Client: What is the target, and where does the binder sit?

Consultant: It is EutP, an ethanolamine utilization protein from Secundilactobacillus. The site is a helical face and a neighboring loop. All structures and binding outcomes here are computer predictions, not measurements.

Client: The target sequence is: MGKRPMFVGPIGCGKTSLIQRLTDQTYHYNKTQSIEYIQDYIDTPGEFIEHRRMYTNIATTGMEASVIVIIQAVNDSRLIFPEGFSTMFSSPAIGVVNKIDLIDNDTKSADFQRVAGQLKRAGATTIVPVSALKATNIDQLSQQIHAHLTSKDWDVKQ

My starting minibinder, 67 residues long, is: SEELRREFEEIIRRMKENGALPGLVRFFKEQYEIFKDDEKDLREWMKDFRKLFRKFMRLKEEERRNQ

In silico complex, binder last:
Amino acid sequence: MGKRPMFVGPIGCGKTSLIQRLTDQTYHYNKTQSIEYIQDYIDTPGEFIEHRRMYTNIATTGMEASVIVIIQAVNDSRLIFPEGFSTMFSSPAIGVVNKIDLIDNDTKSADFQRVAGQLKRAGATTIVPVSALKATNIDQLSQQIHAHLTSKDWDVKQ
Amino acid sequence: SEELRREFEEIIRRMKENGALPGLVRFFKEQYEIFKDDEKDLREWMKDFRKLFRKFMRLKEEERRNQ
């Protein structure tokens, strides 16, 4: 089964910056443990989720993932992830609402609730508000991702 | 074409026999319905579906060897 998180999100969602923040945090943690978290991850081209034909390619890529991270910026008004999107995967989905700095971190705002609702209907079991730009809640997202990874941490640490 | 439809159904059958989740099977049946009315679209989509099927079977074989 997959040991890597898979990141899915449209162009402009901040996926690359978010992955970089997560990689930096994992690197610091793993430096003393000789284990690599989130250094080895599955990325998808941002344009893939915008095209229904490419969903088969996303499904193929996601077969090796231990958790599916679906990302939408709070200021993106499009319906990106269709209802039930996560049912194609055997692994759970985490919904990430990025760019919350644009709404002053106000998760009660209409924009946040709209995007979070879309991600929940897509099948995300957890919603994490973040700002990759400001490094807001990156530790919380990392903790959620690591909780779903097929763990060799236990085996390697021993 | 009927040939592509038969191939699609055979791949679905084999995936179900090898433990494909109901949600994944439903997803591909829905995808097939989107593309079936345009033979060119269906042929192109079937290329991607075949790639997925080969990867699915490869991963299932690996799981059996690691037990």

Consultant: The site spans the target's Arg52 to Glu64, plus Thr87 to Ser90. The binder meets it mainly with its second and third helices. We compare each variant with the current lead, initially your starting design.

Client: Say we engineer F56L into the binder. Gain, loss or no real change?

Consultant: A predicted loss. The binder's Phe56, on helix 3, rests against the target's Met63. With leucine there is no reliable bound arrangement to inspect. Methionine sulfur pairs well with aromatic rings, which leucine may be unable to replace.

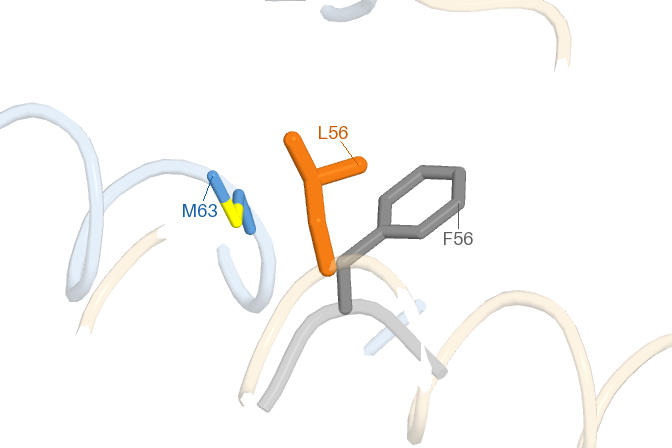
F56L beside the target's Met63, with the old side chain gray, the new one orange and target residues blue. In every panel, a dashed line is a polar contact in that particular model; the discussion ignores those that don't recur across predictions.

Client: Would an L59V variant lose grip on the target?

Consultant: Yes, its predicted grip loosens. The binder's Leu59, a turn further along, lies against the target's Met63 and Glu64. The valine variant has no dependable placement. Valine branches close to the backbone, which may suit this helical position less well.

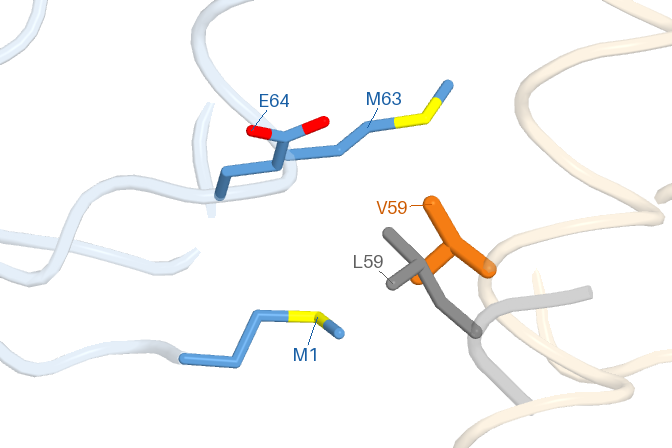
L59V with the target's Met1, Met63 and Glu64.

Client: How does G23P change binding?

Consultant: It erodes predicted binding. The binder's Gly23, early in helix 2, only grazes the target's Thr87 and Met88. Proline leaves the docking uncertain, perhaps because its ring crowds that approach or constrains the backbone.

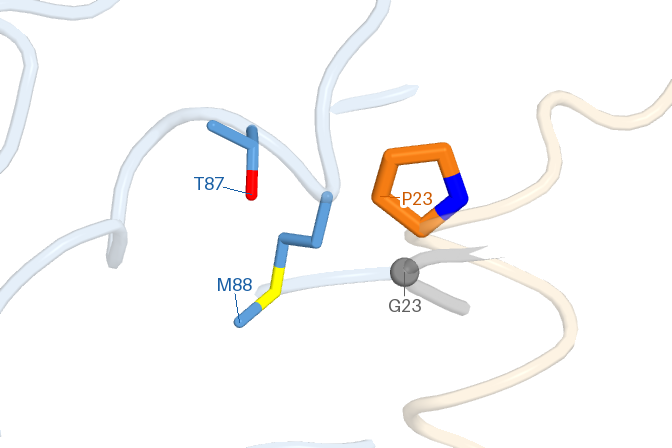
G23P with the target's Thr87 and Met88.

Client: Would ordering E63L give me a better binder?

Consultant: No, a worse one is predicted, with no clear bound position. The binder's Glu63, late in helix 3, has no consistent contact with the target, so the contacts don't explain this loss.

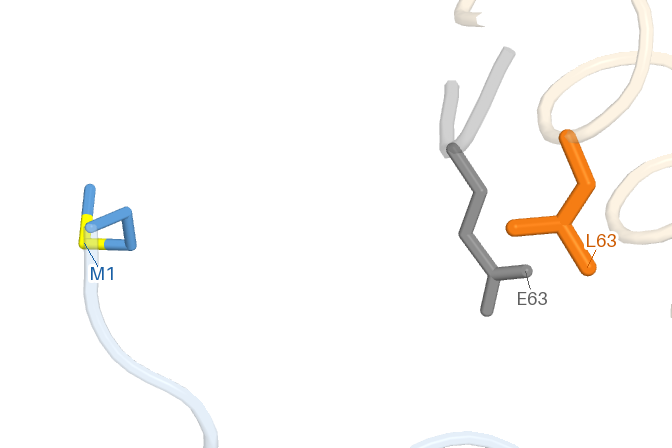
E63L near the target's Met1.

Client: Suppose we put in W45D. Gain, loss or neither?

Consultant: A computed loss. The binder's Trp45, on helix 3, hydrogen-bonds to the target's Thr56, and the aspartate variant finds no convincing fit. Aspartate lacks both the ring's bulk and its hydrogen-bond donor, and either could matter.

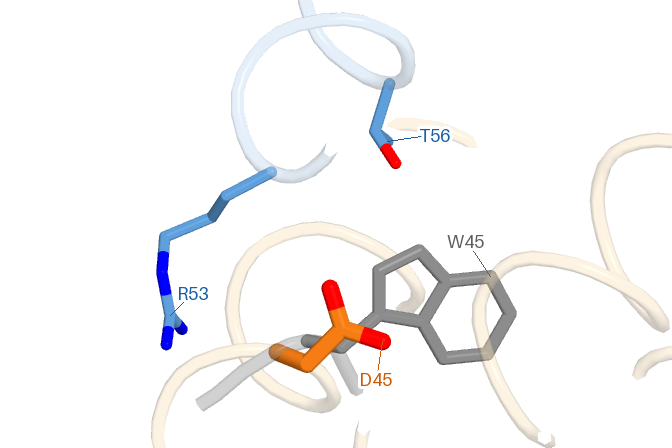
W45D with the target's Arg53 and Thr56.

Client: Would K55R loosen the grip?

Consultant: Yes, it is expected to. The binder's Lys55, on helix 3, lies along the target's Thr60 and Glu64 and forms a salt bridge with that glutamate. Arginine keeps the charge, yet its complex is poorly defined. Its broader tip may fit less well.

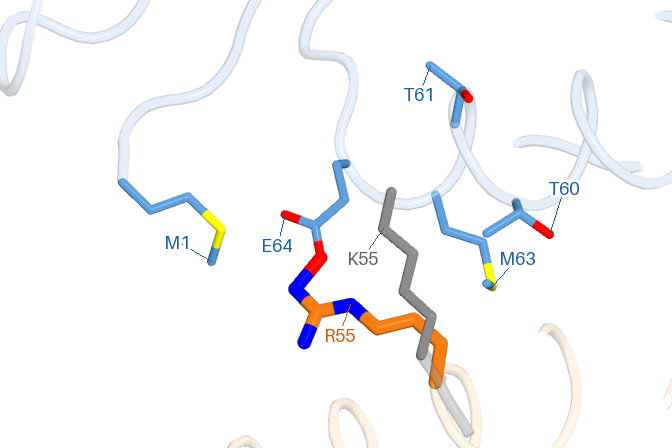
K55R with the target's Met1, Thr60, Thr61, Met63 and Glu64.

Client: What does R26K do to binding?

Consultant: It leaves predicted binding about as is. The binder's Arg26, on helix 2, hydrogen-bonds to the target's Thr87, while lysine makes no lasting contact. That bond seems to contribute little. With no gain, Arg26 stays.

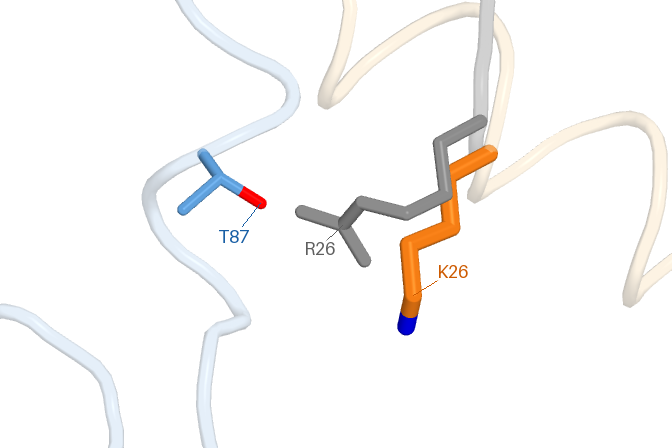
R26K beside the target's Thr87.

Client: Would F49R be a better binder to order?

Consultant: No, it is predicted to be far worse. The binder's Phe49, on helix 3, just brushes the target's Thr56, and arginine leaves no trustworthy complex. So light a contact hardly explains the drop. The ring may instead support the binder's own core, where a charge would be costly.

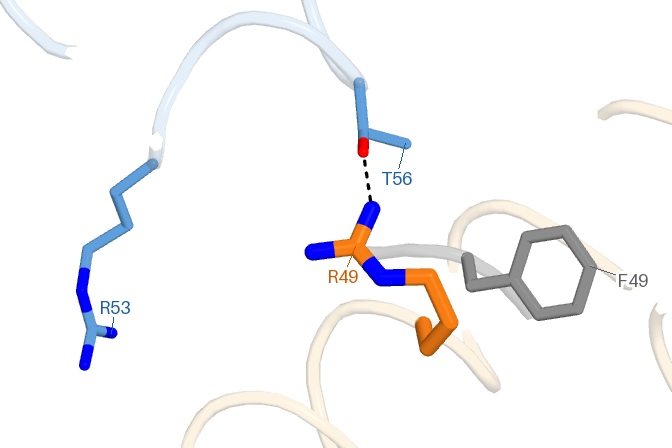
F49R with the target's Arg53 and Thr56.

Client: Say we introduce Q31M. Which way does binding go?

Consultant: Toward a large predicted loss. The binder's Gln31, on helix 2, sits lightly against the target's Arg52, Tyr55 and Thr56. The methionine variant has no reliable placement. It is similar in size but lacks the amide, suggesting this spot needs a hydrogen-bonding group.

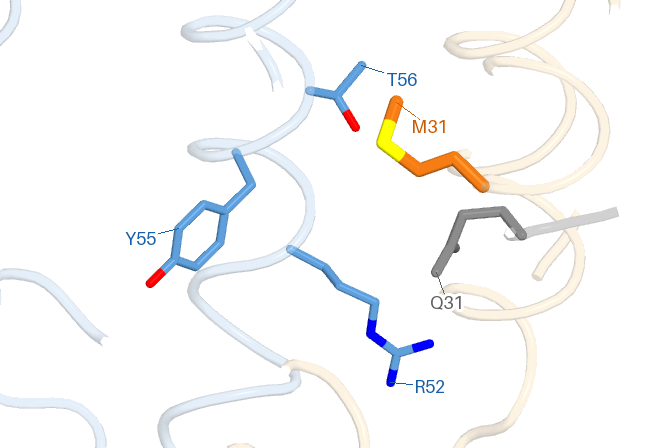
Q31M with the target's Arg52, Tyr55 and Thr56.

Client: If E44A were made, would it lose grip?

Consultant: Yes, the modelled grip weakens. The binder's Glu44, on helix 3, joins its Asp41 in forming salt bridges with the target's Arg53. Alanine cannot pair with that arginine, which may be why the docking becomes uncertain.

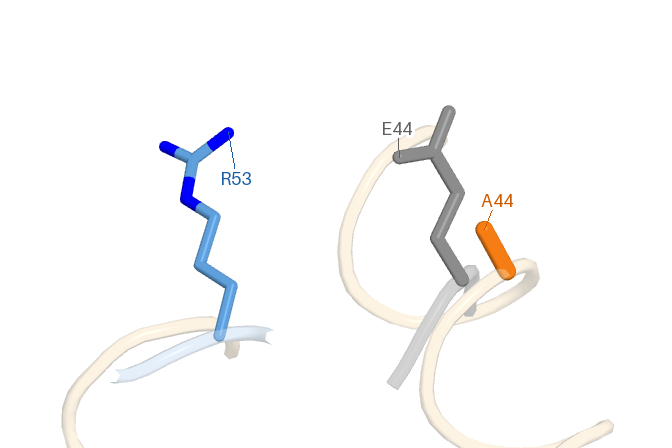
E44A beside the target's Arg53.

Client: Briefly, how does L52A affect binding?

Consultant: It boosts predicted binding. The binder's Leu52, on helix 3, presses on the target's Thr56, Ala59, Thr60 and Met63, whereas alanine only skims the last two.

Other contacts shift too. The binder's Phe27 reaches the target's Ala59, its Lys55 reaches Met63, and its Glu44 gains a hydrogen bond involving backbone with Arg53, though its Phe28 leaves Thr56. Leucine may have been holding the helices slightly apart. This variant becomes the current lead.

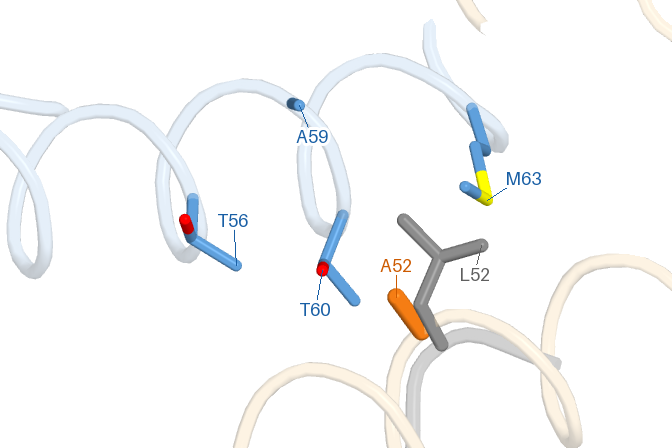
L52A with the target's Thr56, Ala59, Thr60 and Met63.

Client: Would adding L21R give me a better binder than I have now?

Consultant: No, a worse one, by prediction. In the current lead, the binder's loop residue Leu21 nestles against the target's Phe89 and Ser90. Arginine keeps only the serine contact, so a nonpolar side chain seems to suit the phenylalanine better.

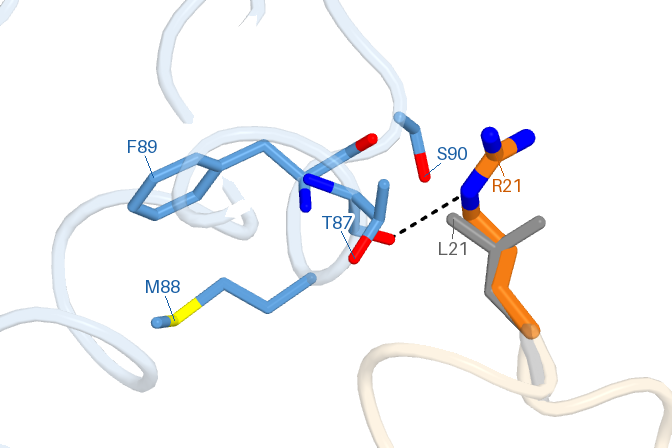
L21R with the target's Thr87, Met88, Phe89 and Ser90.

Client: Say we engineer in F35Y. Gain, loss or no change?

Consultant: An expected loss. The binder's Phe35, on helix 2, covers the target's Ile49, Arg52 and Arg53, while tyrosine scarcely reaches Arg53. The binder's Leu24 picks up the target's Met63, but the backbone hydrogen bond between its Glu44 and the target's Arg53 disappears. The added hydroxyl may not fit, nudging the binder aside.

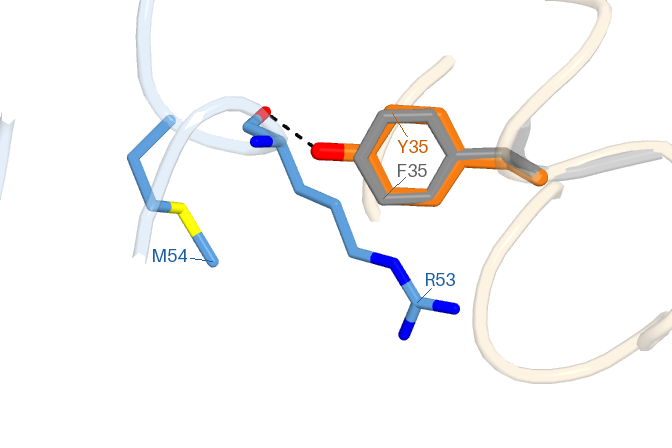
F35Y with the target's Arg53 and Met54, the old binder overlaid on the new pose.

Client: Would the grip slip with Q31G?

Consultant: Yes, it is predicted to slip. In the current lead, the binder's Gln31 hydrogen-bonds to the target's Arg52, including its backbone, and to Thr56. Glycine holds no stable contact, and the binder's Phe35 also loses the target's Arg53. Methionine and glycine both lack the amide, which points to its value.

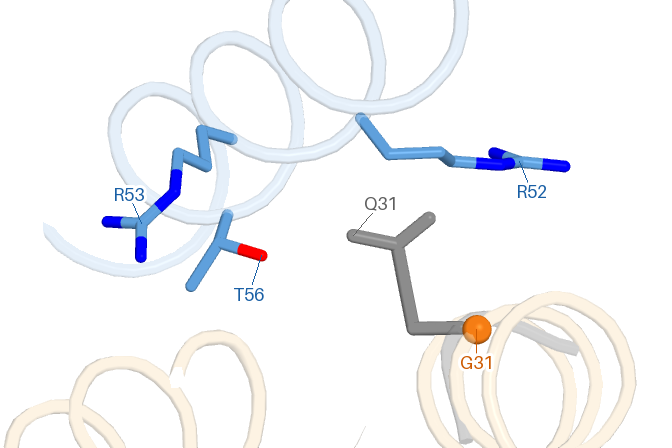
Q31G with the target's Arg52, Arg53 and Thr56.

Client: How does I34V change binding?

Consultant: It weakens computed binding. The binder's Ile34, on helix 2, leans on the target's Arg52. Valine keeps that contact and adds the target's Phe48, so the contacts offer no clear reason for the decline.

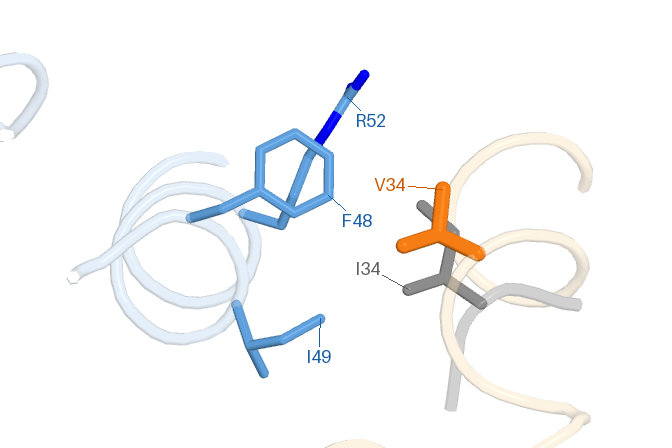
I34V with the target's Phe48, Ile49 and Arg52.

Client: Would ordering E30H improve on the current lead?

Consultant: No, the prediction is a worse binder. Neither glutamate nor histidine at this helix 2 position steadily touches the target. Elsewhere, the binder's Phe27, Ile34 and Phe35 lose the target's Thr56, Arg52 and Arg53, respectively, while its Phe35 gains Phe48 and its Trp45 gains Arg52. The effect appears indirect, perhaps through losing a negative charge near the target's arginines.

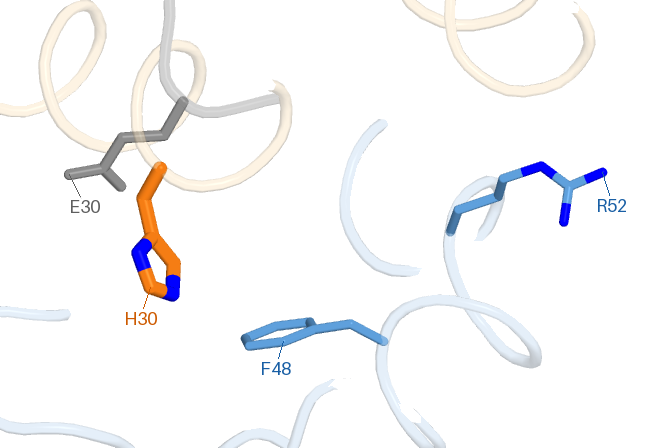
E30H near the target's Phe48 and Arg52.

Client: Suppose we make L59I. Gain, loss or neither?

Consultant: A modelled loss. Isoleucine meets the target's Met63 and Glu64 just as leucine does, but the binder's Lys55 loses Met63. Like valine, isoleucine branches near the backbone, so shape seems to matter here even at equal size.

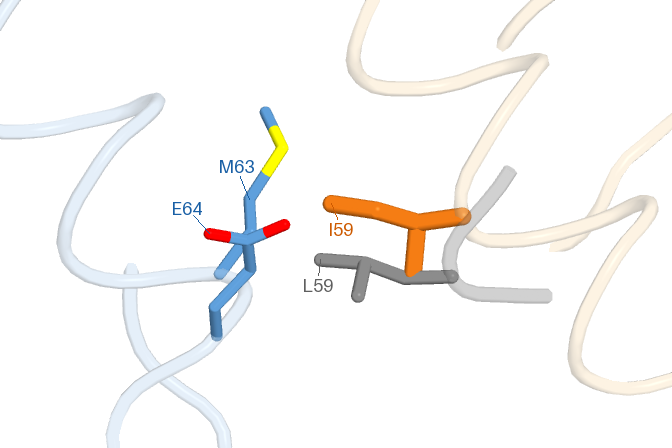
L59I with the target's Met63 and Glu64.

Client: Would an F27L variant lose grip?

Consultant: No, its predicted grip tightens greatly. The binder's Phe27, on helix 2, spans the target's Tyr55, Thr56, Ala59 and Met88. Leucine keeps only Tyr55 and Met88, and the binder's Phe28 regains the target's Thr56. Meanwhile its Leu21 lets go of Phe89, and its Leu59 of Glu64. The smaller side chain plausibly fits this nonpolar patch with less crowding. This becomes the current lead.

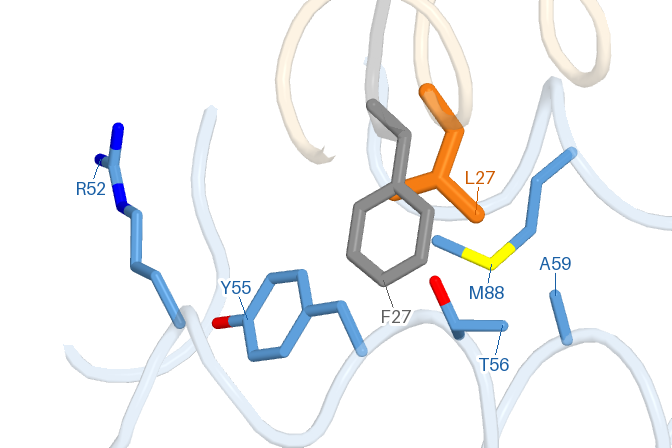
F27L with the target's Arg52, Tyr55, Thr56, Ala59 and Met88.

Client: Which design is best overall?

Consultant: The one carrying L52A and F27L. It has a confidently modelled interface and is predicted to bind far better than the start.

Its sequence is: SEELRREFEEIIRRMKENGALPGLVRLFKEQYEIFKDDEKDLREWMKDFRKAFRKFMRLKEEERRNQ

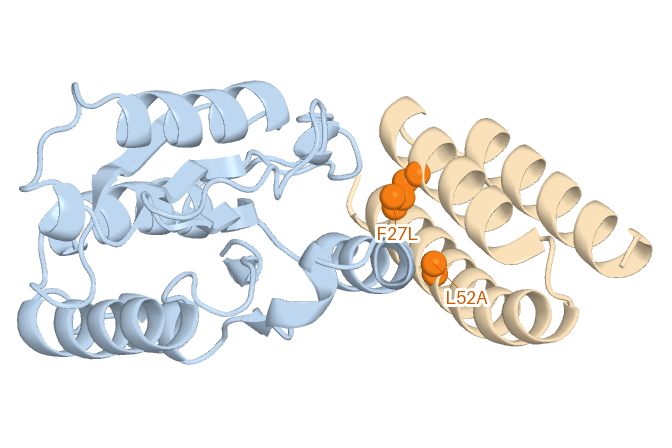
The final complex, with the target pale blue, the binder pale orange and side chains that differ from the start as orange spheres.

Client: So what does this target want from a binder?

Consultant: The predictions favor nonpolar contacts of modest size at the center. The binder's Leu27 meets the target's Tyr55 and Met88, and alanine is preferred to leucine at binder position 52. Around them, the binder's Phe56 and Leu59 cover the target's Met63, its Ile34 and Phe35 lie on Arg52 and Arg53, and its Leu21 and Leu24 meet Ser90 and Met88.

They also favor well-placed polar groups. The binder's Gln31 hydrogen-bonds to the target's Arg52 backbone and Thr56, and its Trp45 to Thr56. Acidic residues suit the target's Arg53: the binder's Asp41 pairs with it, and Glu44 appears worth keeping, although its salt bridge is absent from the final model. The binder's Lys55 and Arg58 pair with the target's Glu64.

On the binder, the predictions argue against arginine at 21, 49 or 55, proline at 23, removing the amide at 31, a hydroxyl at 35, and valine or isoleucine at 59. They also favor keeping Glu30 and Glu63, despite their lack of steady contacts. Both predicted gains come from smaller side chains that touch less of the target, yet shrinking other positions hurts, so fit appears to matter more than size alone.